# Shaping a minibinder for a DUF4164 family protein

The target is a DUF4164 family protein from Neoroseomonas oryzicola.

Target sequence: MTEQSEPGAPARLDWLELSEDLQAVVDASRDVATAVDRLTAEHDRLGGTNDARQLQEALDNANQNLASAADALDRATRRLSEKAVAIVGLALDAEHGRM

Starting minibinder: SVDEYFKINEEAQLKAIKILKEGGEDAAEKLEKLAEETEKKLKEVIKEAEKEAKEGNSFKDKAFLKFVKKNPPMYKVLKELVPAVRAALKAEKN

Modelled complex:
Amino acid sequence: MTEQSEPGAPARLDWLELSEDLQAVVDASRDVATAVDRLTAEHDRLGGTNDARQLQEALDNANQNLASAADALDRATRRLSEKAVAIVGLALDAEHGRM
Amino acid sequence: SVDEYFKINEEAQLKAIKILKEGGEDAAEKLEKLAEETEKKLKEVIKEAEKEAKEGNSFKDKAFLKFVKKNPPMYKVLKELVPAVRAALKAEKN
């Protein structure tokens, strides 16, 4: 028999892709945690200094870094979720013989 | 606390990667249990952070809560993965 009898090969190969996509979520999540730590450190540092303009700019920068890291995490999470949905869809299509 | 959220979330993420790399016929069940355990822990931490943000007017806690509302915690992602892992395990047996 030919490979026609195993149309689910793409679903089997997704083990590695799932692991890689989940690793990307881990990496992005670590960047968010780092950005929160930096925001906290900047906030604590600002409490001990008297240059309000520079301190406010540092807080704004740290908040922007956090927002950027959160956006990257959102993109990595969406990619993982889309792949999970696709794997389920391919498995259902194979089971029902759908085109 | 914020620190506790990231610690628990990262532990769940690393355990999930280990489960996926090992594979095996019980991988989906392990992920499901991990998601349930993580959900219980993180819901308590988020609830505490919400309370602290309202009572303490903490800049850090309020920024964190906005982040959590927009980015799903890991247990929600794991729950979405379970059906995909089950499908992949079925294909592996074939």

Every structure and binding verdict here comes from computation, not from experiment.

## The faces of helices 3 and 4

Is the binder mutation Phe67Trp harmful or helpful?

Prediction: Neither, apparently. Phe67, on helix 3, rests against the target's Val32, Ala70 and Leu73. Tryptophan loses Ala70, and the binder's Asn71 loses its backbone hydrogen bond there, while its Phe59 gains target Thr40. The starting sequence remains the working design.

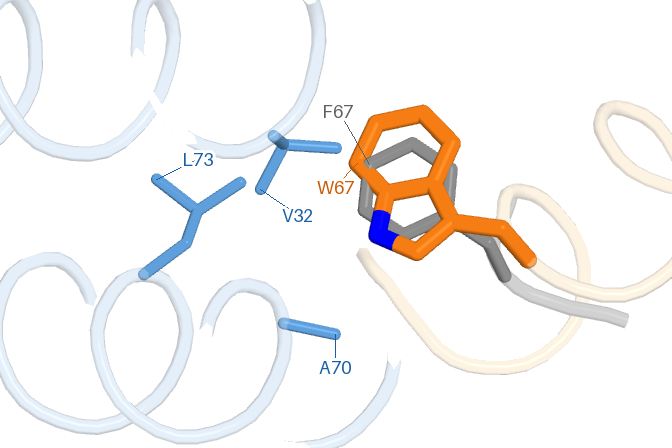
Phe67Trp (old side chain gray, new orange) beside target Val32, Ala70 and Leu73 (blue). Only one of the repeated predictions is pictured each time, with dashes for its possible hydrogen bonds; only those that persist from model to model count as bonds in the text.

Does Ala84Tyr raise binding?

Prediction: No, it lowers it sharply. This helix 4 alanine nestles against the target's own Ala84 and Ile87. With tyrosine, no reliable complex emerges, probably because the helices sit too close for a ring.

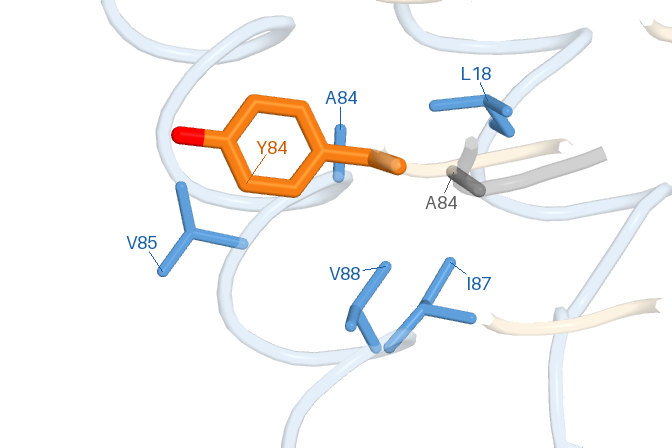
Ala84Tyr near target Ala84, Ile87 and Val88.

## Along helix 1

What verdict would you give Ile17Val?

Prediction: Favourable; binding goes up. Isoleucine touches the target's Leu22, Gln23 and Val26, and valine keeps only Leu22. However, the binder's Ala27 and Ala88 now reach target Trp15 and Leu13, respectively, so the shorter branch may let the whole binder settle better. Val17 joins the working design.

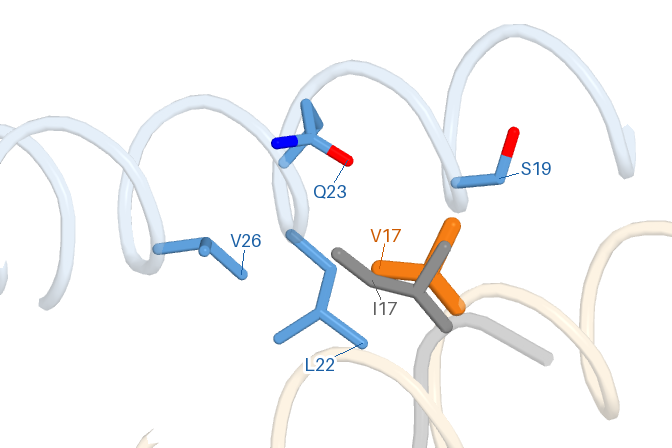
Ile17Val facing target Leu22, Gln23 and Val26.

Does Leu14Phe hurt or help?

Prediction: It hurts badly. Leucine only grazes the target's Val26 and Arg30, and phenylalanine finds no lasting contact. The binder's Glu10 also stops packing against target Arg30, and its Lys60 against Val36, suggesting that the ring disturbs the wider fit.

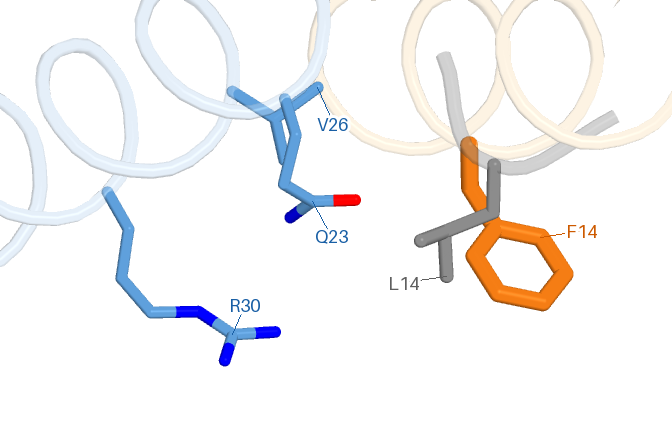
Leu14Phe near target Val26 and Arg30.

Do Asp3Glu, Leu14Ala, Ala16Ile and Ala91Lys together raise binding?

Prediction: They don't; it falls steeply. Asp3 lies near the target's Asp37, and the other three make only glancing contacts, Ala91 from helix 4. The candidate has no dependable docked arrangement, and the blame cannot be assigned to one mutation.

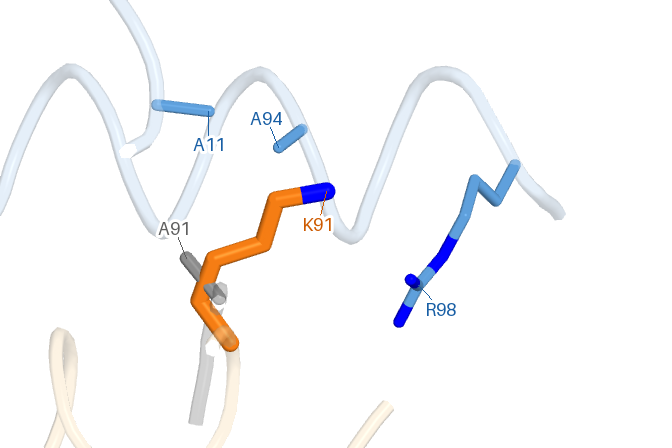
Ala91Lys with target Ala11, Ala94 and Arg98.

How would you judge Asp3Glu alone?

Prediction: Unfavourable; binding goes down. Aspartate sits near a like charge, target Asp37, while glutamate has no consistent partner. The binder even gains a hydrogen bond from Asn9 to target Ser29, so the contacts leave this decline unexplained.

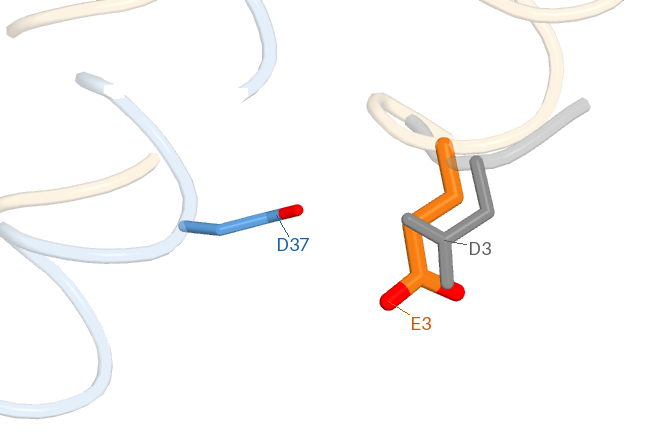
Asp3Glu beside target Asp37.

Is Glu10Asp harmful or helpful?

Prediction: Neither, it seems. Glutamate both packs against the target's Arg30 and forms a salt bridge with it. The shorter aspartate keeps only the bridge, which suggests charge matters more than length. The working design stays put.

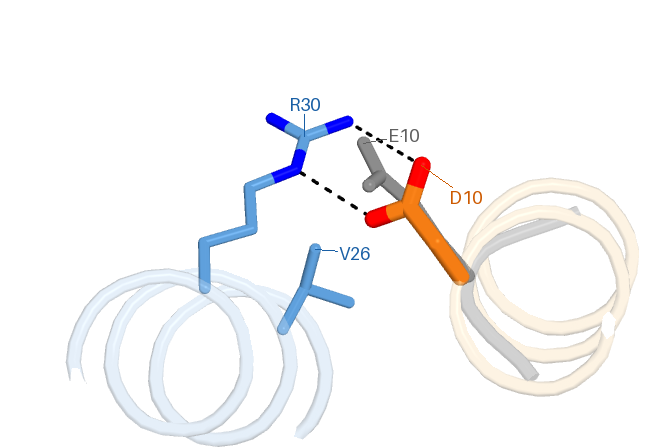
Glu10Asp with target Val26 and Arg30.

## Helix 3 and the neighbouring surfaces

Does Phe59Thr raise binding?

Prediction: It doesn't; binding is flat. The helix 3 ring lies against the target's Leu39 and His43. Threonine retains Leu39 alone, while the binder's Leu81 picks up target Leu18. An aromatic seems optional here, though the mutation is not kept.

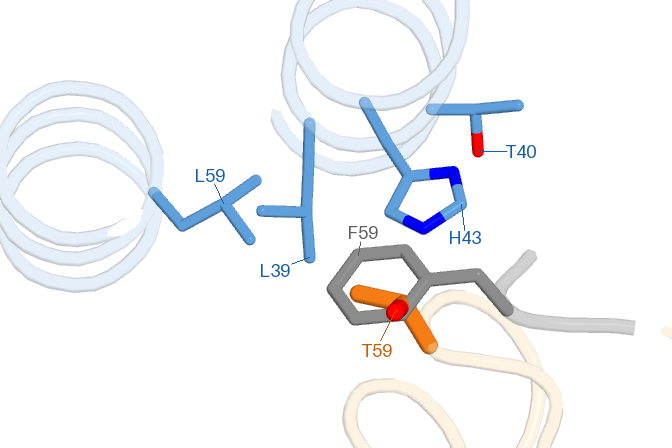
Phe59Thr near target Leu39 and His43.

What is your verdict on Ala63Glu?

Prediction: Neutral; binding holds level. Alanine hardly reaches the target's Leu39, whereas glutamate packs against it. Placing a charge beside leucine may cancel the benefit of that contact, and alanine stays.

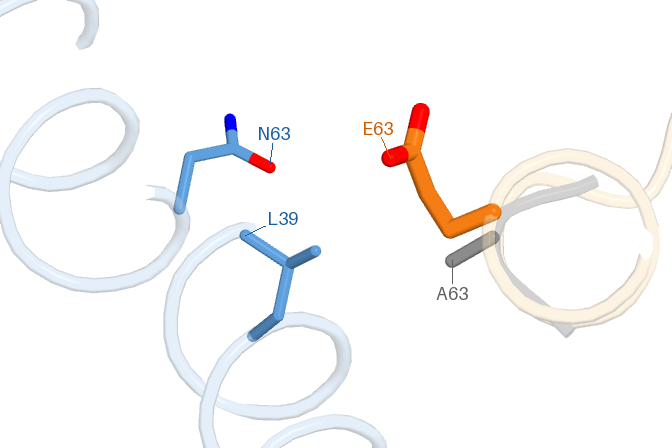
Ala63Glu with target Leu39 and Asn63.

Are Asn71Pro, Glu80Ala, Leu81Phe and Ala84Trp together harmful or helpful?

Prediction: Very harmful, apparently. In the working design, the loop residue Asn71 touches target Leu73, Glu80 hydrogen-bonds to target Ser81, and Leu81 meets target Leu80. The candidate cannot be placed with confidence. Bulk at binder position 84 is a suspect, given the tyrosine result, but any of the four could contribute.

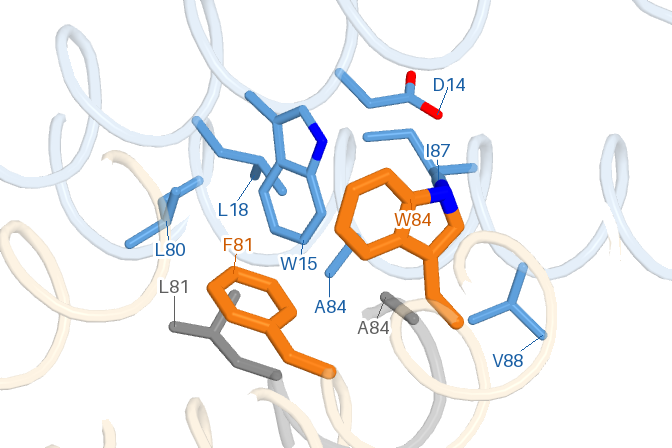
Ala84Trp and Leu81Phe near target Leu18, Leu80, Ala84 and Ile87.

Does Phe6Leu strengthen binding?

Prediction: No, it weakens it. On helix 1, phenylalanine covers the target's Val32 and Ala33. Leucine shifts to Ala33 and Val36, and the binder's Lys60 loses its hold on Val36. A broad ring probably covers these small hydrophobic side chains better.

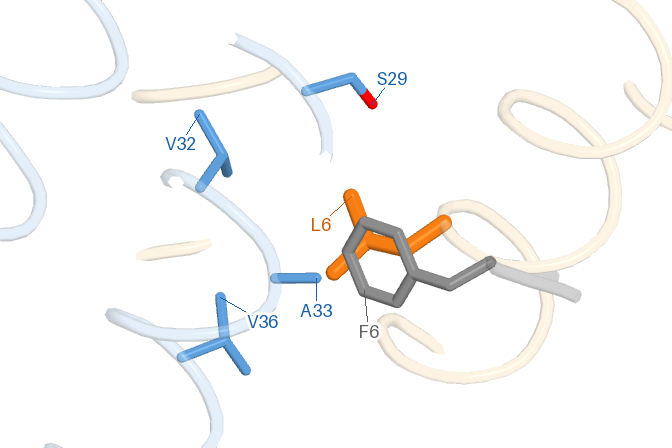
Phe6Leu against target Val32, Ala33 and Val36.

## The end of helix 4 and the wider interface

What verdict does Ala88Gly deserve?

Prediction: Favourable; binding rises. Alanine presses on the target's Leu13, while glycine only brushes Leu13, Ile87 and Ala91. The binder's Leu89 now packs against Leu13, and its Ala91 against the target's Ala91. Glycine usually costs helix stability, but removing the methyl may allow a closer approach. Gly88 enters the working design.

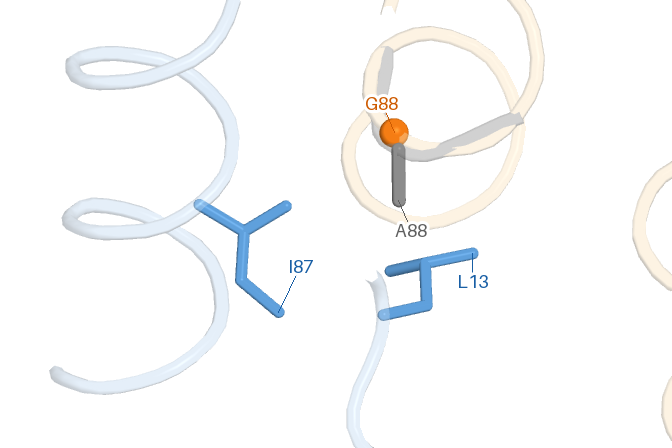
Ala88Gly beside target Leu13 and Ile87.

With Gly88 in place, is Glu10Asp harmful or helpful?

Prediction: Neither, apparently. Aspartate again preserves the salt bridge to target Arg30 while giving up the packing. A new contact between the binder's Lys21 and target Ser19 brings no clear gain, so glutamate stays.

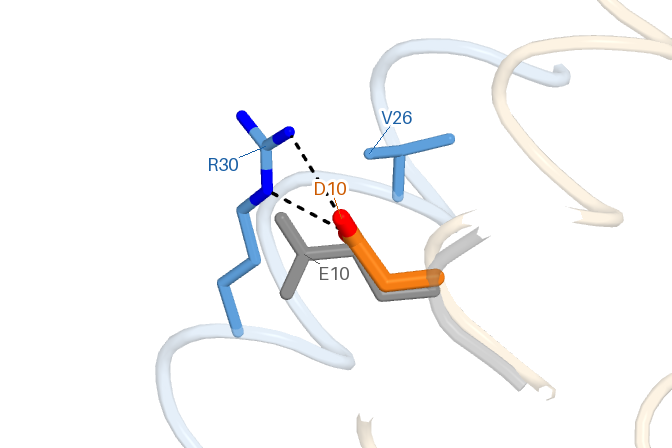
Glu10Asp near target Val26 and Arg30.

Do Leu14Asp, Glu80Ser, Ala84Met and Ala87Trp together raise binding?

Prediction: They don't; they lower it greatly, leaving no trustworthy complex. The candidate puts a charge near target Val26, shortens the partner of target Ser81, and enlarges two alanines facing target Ala84, Ile87 and Ala91. Crowding is plausible, but the effects cannot be separated.

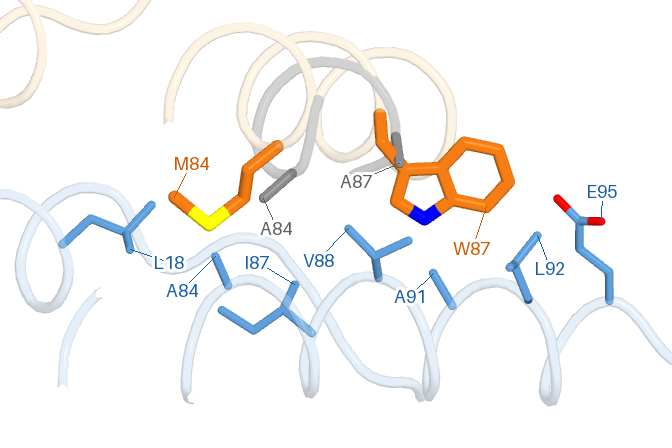
Ala84Met and Ala87Trp with target Ala84, Ile87, Val88 and Ala91.

How would you rate Ala63Val?

Prediction: Neutral; binding is flat. Valine turns a faint touch on target Leu39 into real packing, and the binder's Phe59 trades target Leu59 for Thr40. Since an uncharged side chain does no better than glutamate did, this contact may simply add little. Alanine remains.

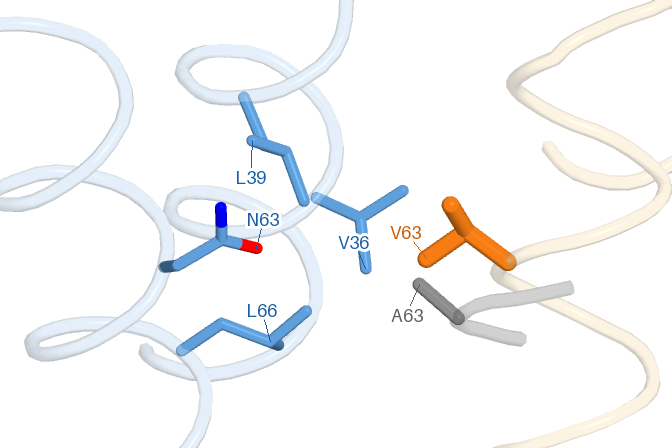
Ala63Val among target Val36, Leu39 and Leu66.

Does Lys90His hurt or help?

Prediction: Neither, by the look of it. A salt bridge from helix 4 to the target's Glu95 becomes a hydrogen bond. Either polar pairing seems adequate, and the working design keeps lysine.

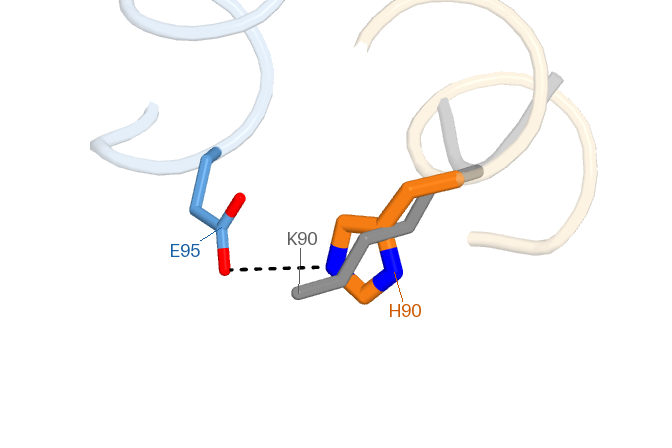
Lys90His facing target Glu95.

Do Glu10Asp, Ala16Gly, Ala63Val and Val77Ile together raise binding?

Prediction: They do, and all four are carried forward. Asp10 keeps its bridge to target Arg30, Gly16 skims target Leu22 as alanine did, and Val63 packs against target Leu39. On helix 4, valine scarcely reached the target's Thr77 and Leu80, but Ile77 packs against both and Ser81. That filled space is a plausible source of the gain, although neither Val77Ile nor Ala16Gly is tested alone.

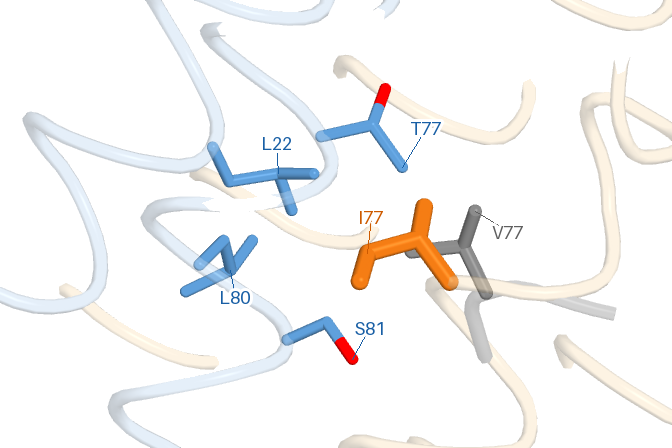
Val77Ile with target Thr77, Leu80 and Ser81.

## What this target wants

That candidate is the best overall, with a confidently modelled interface and far better predicted binding than the start. It carries Glu10Asp, Ala16Gly, Ile17Val, Ala63Val, Val77Ile and Ala88Gly.

Final sequence: SVDEYFKINDEAQLKGVKILKEGGEDAAEKLEKLAEETEKKLKEVIKEAEKEAKEGNSFKDKVFLKFVKKNPPMYKILKELVPAVRAGLKAEKN

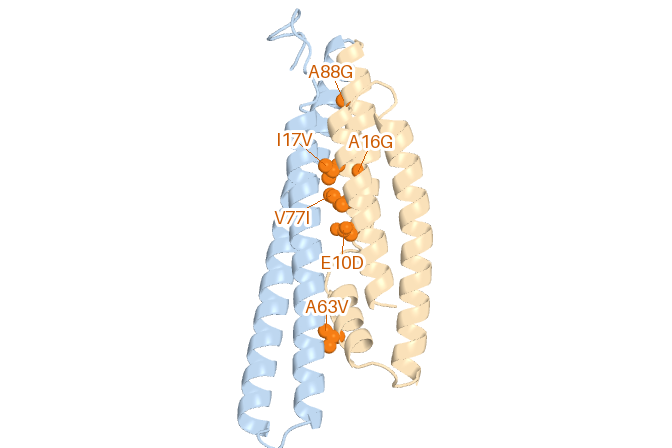
The final complex, with the target pale blue, the binder pale orange and mutated side chains as orange spheres.

The predictions favor a close, largely hydrophobic fit. On binder helix 1, they prefer phenylalanine at 6 over target Val32, Ala33 and Val36, leucine at 14, and valine at 17 against target Leu22. Either acid at 10 pairs with target Arg30. The binder's Leu20, Val85 and Leu89 surround target Trp15, though none is varied here.

Helix 3 is more forgiving: binder position 67 accepts either aromatic tried, 59 accepts threonine, and 63 takes alanine, valine or glutamate.

On helix 4, the predictions favor alanine at 84, glycine at 88 and, less certainly, isoleucine at 77, with lysine or histidine at 90 facing target Glu95. They argue against bulk at binder position 84, phenylalanine at 14, leucine at 6 and glutamate at 3.